Nanobody mutations against a Chloroflexota PH domain-containing protein

The target was a PH domain-containing protein from a Chloroflexota bacterium: MNTPADHIAWVRTLIALSPVVAGHRIIRETVEETVAIYRYRVTLLDSSLLEMSERVAQRGTGVVVTKYSFHWQDSSGNLIARWDTAPHHLSLPTFPHHIHDGGEANIQPHAQVSIADVLVEIARRLQERR

Starting nanobody, numbered sequentially along the chain: QVQLVESGGGLVQPGGSLRLSCAASGFTFSYYFMAWFRQAPGKEREGVSWLSPSGSITTYVDSVKDRFTISRHNANNTVYLQMNMLKPEDTAIYYCAANLLLPLGLAPKYVQYWGQGTQVTVSS

The two are predicted to dock like this:
């Protein structure tokens, strides 16, 4: 059985051992019996910033992520990409899941992602820039 | 108690297809990167494909791209490899593999858990 606390432990493990992460800060973390919420600020090796947040809830023998935001910005604060579930884009075929790629206004449909997917994509993009 | 059990291997003619399955138990399947490796006689074990925990991101070595498809069904703790347009060069023992950490590459030394393998033989 997986709990919200188990999910948080998994996320923190991925951050701690990811080859693209230079450091992180916990902005917010609340872990309850059936729900957990976190916001972490992650500094990447190229000095860019990934702000991560999820809400996870107990569902049966596991957890579900009920909302997320993975906001990636350069060292000057400009948006590189954000994967999120904010309910402002009702017409997208993937609602509520979407990506802002290269800028806030460039909104595209996107399948649901986990932090593991986002870290893989960031690693790929950083490797392409070197 | 971690177990990865492959099935679906066998003998097939060139141009044929096989679907490999890997049933997983003993760990939280949905947290793990899953992969297929293969080892031909007299060669080192090499990565074929891997798949992120959600199934949304895949990677393939060039020699199998567009012929092989990796997928997973997290509710059934199973990962699959659909192999189409098979060639004699694809003959190998195919291994299911699992890793909690982001893969640094398709190198066997980084794999956390291995299956026992299933033989795939492509011959006329």

All structures and binding outcomes here were predicted by computer, not measured.

The first design changed binder Ser52 to Asn, in CDR2. The starting nanobody had no reliable placement on the target, so no contacts could be assigned to the serine. Against the target, the Asn52 form was predicted to perform worse than the start. It could not be placed reliably either, which left the loss without a structural explanation. The starting sequence remained the incumbent.

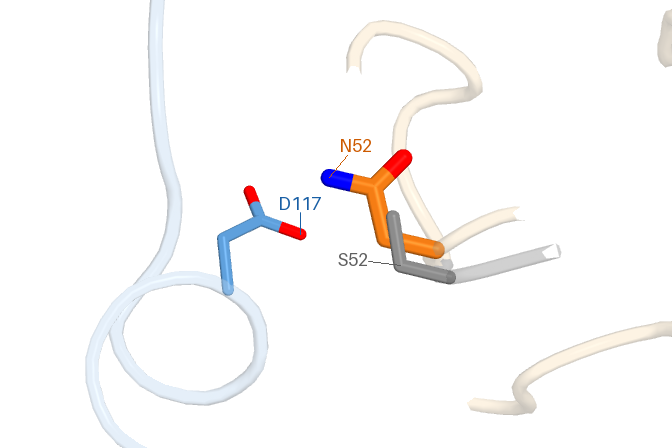
Binder Ser52 to Asn is shown with target Asp117, with the old side chain in gray, the new one in orange and the target in blue, as in all close-ups. Dashes in these pictures mark polar contacts in a single prediction; a bond that most other predictions lack is treated as absent in the text.

The next design combined two CDR1 mutations, Tyr31 to Val and Phe33 to Leu. Neither original residue had assignable contacts at this stage. The pair left the nanobody a weaker predicted binder, and it was dropped. There was still no dependable pose, so the cost of replacing either aromatic ring with a smaller aliphatic group could not be traced.

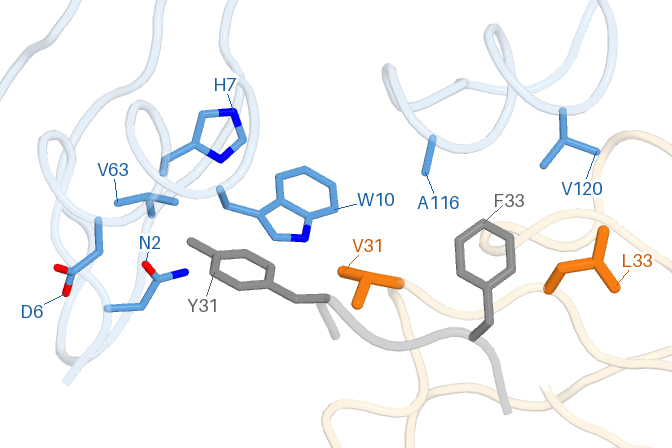
Binder Tyr31 to Val and Phe33 to Leu are shown with target residues including His7, Trp10, Ala116 and Val120.

Binder Ser52, still without a defined partner, was then changed to Thr. Once this mutation was introduced, the nanobody became a far tighter binder in the model. It now adopted a credible pose, in which Thr52 hydrogen-bonded to target Asp117 and rested against Asp117 and Val120 on a target helix. Threonine keeps serine's hydroxyl and adds a methyl group, which probably suited a spot where a carboxylate lay beside a hydrophobic side chain. Asparagine had offered polar groups without that methyl. The Thr52 design became the incumbent.

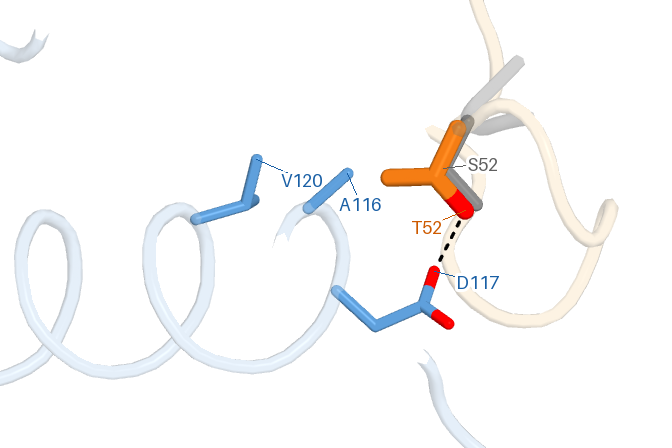
Binder Ser52 to Thr is shown with target Ala116, Asp117 and Val120.

The following design paired Thr52 to Ser with Leu102 to Phe in CDR3. Thr52 had engaged target Asp117 and Val120, while binder Leu102 had lain against target Pro19 and Val120. The model said the pair weakened the interface. Ser52 kept the hydrogen bond to Asp117 but lost the packing, and Phe102 found no lasting contact. New contacts from binder Thr28 to target Asn2 and from binder Leu104 to target Gln127 did not compensate. Lost packing around Val120 was a plausible cause, though the two mutations could not be separated. Neither was kept.

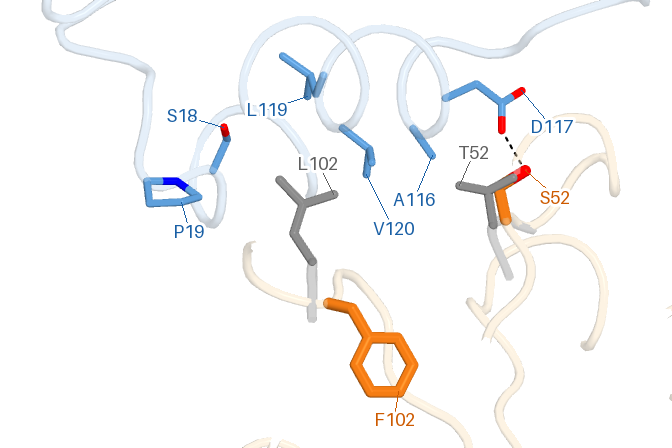
Binder Thr52 to Ser and Leu102 to Phe are shown with target residues including Pro19, Asp117 and Val120.

Next came binder Tyr31 to Asp. The tyrosine had hydrogen-bonded to the backbone of target His7 and leaned on target Trp10, to which its own backbone also made a hydrogen bond. The Asp31 form performed far worse than the incumbent in the prediction and was discarded. The nanobody no longer had a trustworthy pose. A short, charged side chain was presumably a poor substitute for a ring that could both cover the tryptophan and carry a hydroxyl to the target backbone.

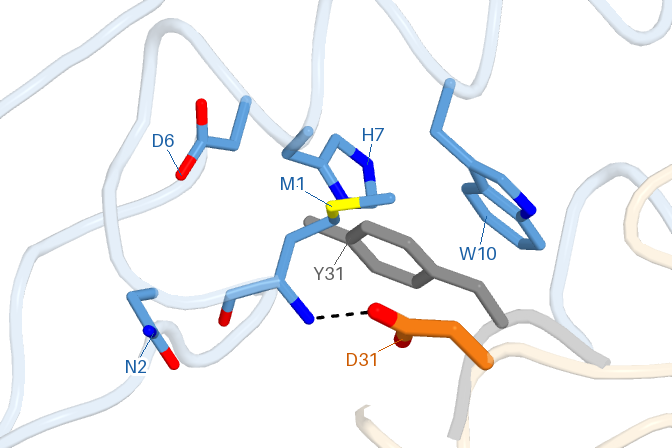
Binder Tyr31 to Asp is shown with target Met1, Asn2, Asp6, His7 and Trp10.

In CDR3, Leu100 was changed to Phe. The leucine had only grazed target Trp10, Thr13 and Leu14. The mutation left the nanobody about as good a predicted binder as before. Phe100 settled against target Trp10, Thr13 and Leu17, so this helical face apparently had room for a ring, but the fuller contact brought no clear benefit. The incumbent kept Leu100.

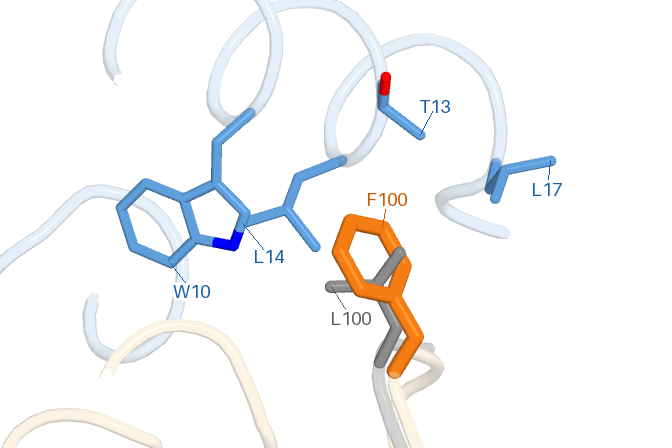
Binder Leu100 to Phe is shown with target Trp10, Thr13, Leu14 and Leu17.

Binder Tyr31 to Phe was then tried together with Ile57 to Gln in CDR2. Tyr31 had contacted target Trp10 and the His7 backbone, and Ile57 had sat against target Asp117 and Val120. With both mutations in place, the nanobody became a weaker binder in the model. Phe31 kept the backbone hydrogen bond to Trp10 and touched target Met1, Asp6 and Trp10, but lost the bond to His7. Gln57 stayed against Asp117 and hydrogen-bonded to its backbone and to target Arg124, but gave up Val120. The missing hydroxyl, the lost hydrophobic contact or both may have been responsible. The incumbent stood.

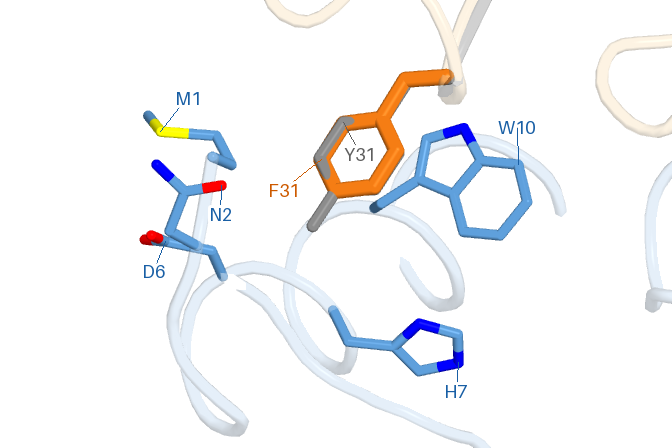
Binder Tyr31 to Phe is shown with target Met1, Asn2, Asp6, His7 and Trp10.

The next design changed Leu101 to Trp in CDR3, where the leucine had touched only target Leu17. According to the model, the mutation strengthened the interface. Trp101 spread across target Leu17, Ser18, Pro19, Leu119 and Val120, while binder Leu102 lost its contact with Pro19. The broad indole probably helped by spanning a largely hydrophobic patch formed by two helices and a loop, which leucine had been too small to cover. This design, carrying Thr52 and Trp101, became the incumbent.

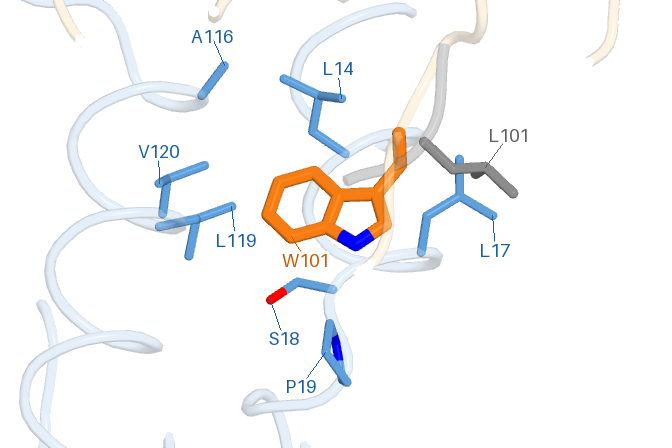
Binder Leu101 to Trp is shown with target residues including Leu17, Ser18, Pro19, Leu119 and Val120.

On that background, binder Tyr31 to Asp was combined with Ser54 to Arg in CDR2. Besides its His7 and Trp10 contacts, Tyr31 now touched and hydrogen-bonded to target Asn2. Ser54 hydrogen-bonded to target Asp117. Against the target, the double mutant was predicted to perform far worse than the incumbent, and it was set aside. No reliable pose emerged. Asp31 had already been very damaging alone and might have explained the whole loss, so little could be concluded about Arg54.

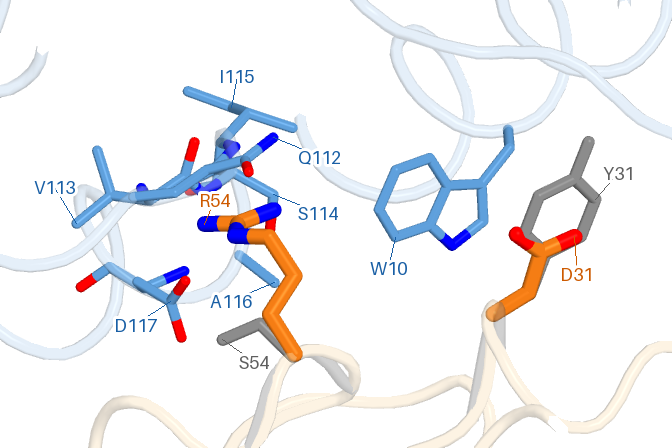
Binder Tyr31 to Asp and Ser54 to Arg are laid onto the earlier design's pose, with target residues including Trp10, Gln112, Val113 and Asp117.

Another design joined Trp50 to Leu with Ser54 to Asn, both in CDR2. Trp50 had pressed against target Val120, and Ser54 had bonded to target Asp117. These mutations left the nanobody a much weaker predicted binder and were not kept. Its position on the target became uncertain. Leucine may have fallen short of Val120, or asparagine may have fitted poorly where a small hydroxyl had met Asp117, but the design did not distinguish these possibilities.

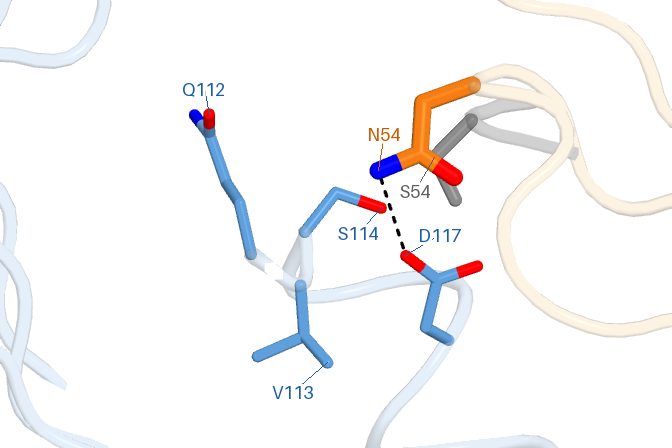
Binder Ser54 to Asn is shown with target Gln112, Val113, Ser114 and Asp117.

Binder Tyr31, in contact with target Asn2, His7 and Trp10, was next changed to Ser. Once serine was introduced, predicted binding became far weaker. Ser31 still touched Trp10 and kept the backbone hydrogen bond to it, but the links to Asn2 and His7 were gone. A hydroxyl alone was apparently not enough without the ring that gave it reach and supplied a broad packing surface. Tyr31 stayed.

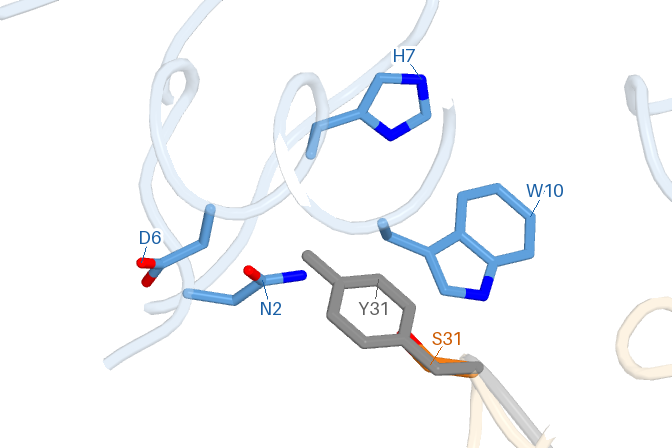
Binder Tyr31 to Ser is shown with target Asn2, Asp6, His7 and Trp10.

Binder Ser54 to Asp followed, replacing a hydrogen-bond partner of target Asp117. The model said this mutation greatly weakened the interface. Asp54 brought its negative charge close to that of Asp117. Exchanging a hydrogen-bond donor for a repelling carboxylate was the likely reason for the loss, and the incumbent was unchanged.

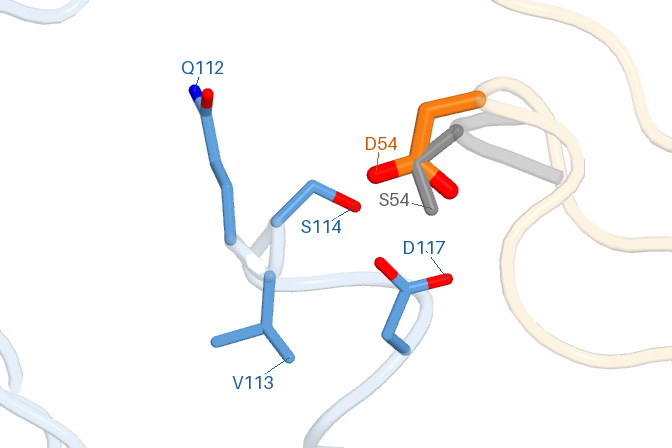
Binder Ser54 to Asp is shown with target Gln112, Val113, Ser114 and Asp117.

The next design changed binder Tyr31 to Arg, again at the contact with target Asn2, His7 and Trp10. The Arg31 form was computed to perform worse than the incumbent and was dropped. Arginine hydrogen-bonded to Asn2, lay along target Asp6 and Trp10, and kept the backbone bond to Trp10, but made no bond to His7. Its long side chain probably replaced part of tyrosine's reach and surface, consistent with a smaller penalty than serine or aspartate had incurred.

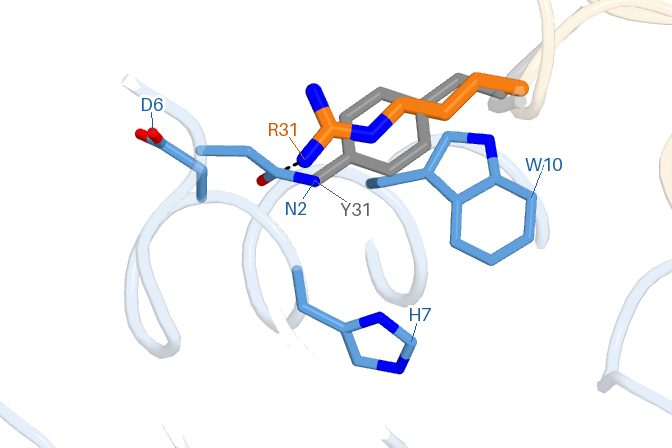
Binder Tyr31 to Arg is shown with target Asn2, Asp6, His7 and Trp10.

Ser56 to Val in CDR2 was then paired with Leu104 to Ser in CDR3. Ser56 had hydrogen-bonded to target Asp117, and Leu104 had only brushed target Gln127. The pair left the nanobody a stronger predicted binder. Val56 rested against Ala111 in a target loop, Ser104 had no persistent contact, and binder Tyr31 gained a hydrogen bond to the backbone of target Asp6. With binder Thr52 and Ser54 still bonding to Asp117, a nonpolar contact at position 56 may have been worth more than another hydrogen bond, but neither mutation was tested alone. Both entered the incumbent.

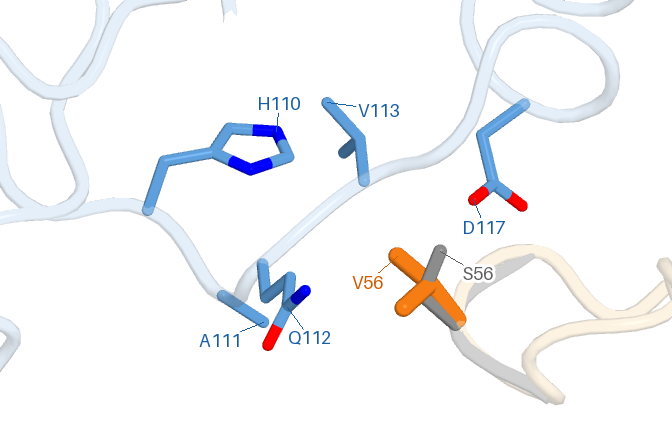
Binder Ser56 to Val is shown with target His110, Ala111, Gln112, Val113 and Asp117.

Binder Leu100, in light contact with target Thr13, Leu14 and Leu17, was changed to Ile. With this mutation, the nanobody was predicted to bind about as tightly as before. Ile100 sat against target Trp10, while binder Tyr31 lost its bond to the target Asp6 backbone. The changes may have offset each other, or both may have mattered little. As with phenylalanine, the position tolerated another hydrophobic residue without clear gain, and Leu100 was retained.

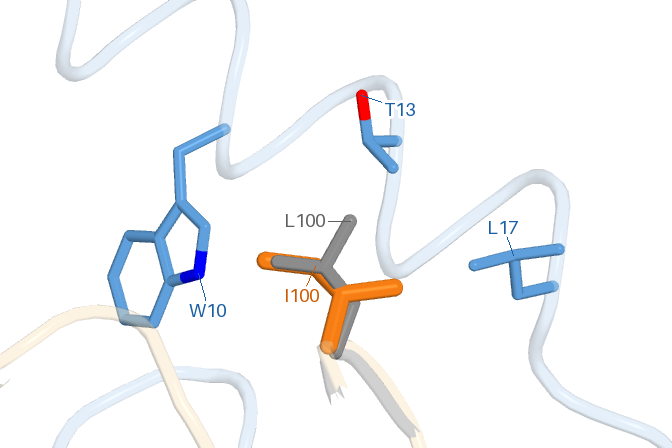
Binder Leu100 to Ile is shown with target Trp10, Thr13 and Leu17.

The best design overall carried Ser52 to Thr, Ser56 to Val, Leu101 to Trp and Leu104 to Ser. It was predicted to bind far better than the start, with a confidently modelled interface.

Final nanobody: QVQLVESGGGLVQPGGSLRLSCAASGFTFSYYFMAWFRQAPGKEREGVSWLTPSGVITTYVDSVKDRFTISRHNANNTVYLQMNMLKPEDTAIYYCAANLWLPSGLAPKYVQYWGQGTQVTVSS

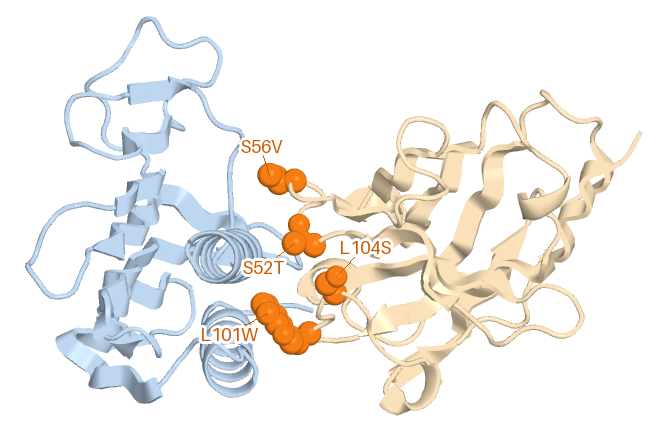
The whole final complex is shown with the target in pale blue, the binder in pale orange and the side chains that differ from the start as orange spheres.

Taken together, the predictions favored a binder that engaged both the target helix bearing Trp10 and the one bearing Asp117 and Val120. At binder position 31 they favored tyrosine, which covered target Trp10 and hydrogen-bonded to Asn2 and the backbone of Asp6 and His7. Facing target Asp117, they favored small hydroxyl residues, with threonine at 52 for its added packing and serine at 54. At 101 they favored a large aromatic side chain reaching from target Leu17 to Val120. Binder Phe33, Pro53, Val56 and Ile57 supplied nonpolar packing around these anchors, although their individual contributions were not isolated, and Val56 was favored only as a pair with Ser104. Position 100 accepted leucine, isoleucine or phenylalanine about equally.

The predictions disfavored replacing binder Tyr31, above all with a short side chain, and placing a negative charge beside target Asp117. Paired mutations that replaced binder Trp50, Ile57 or Leu102 also lost ground, which suggested, less firmly, that target Val120 should stay covered by hydrophobic side chains.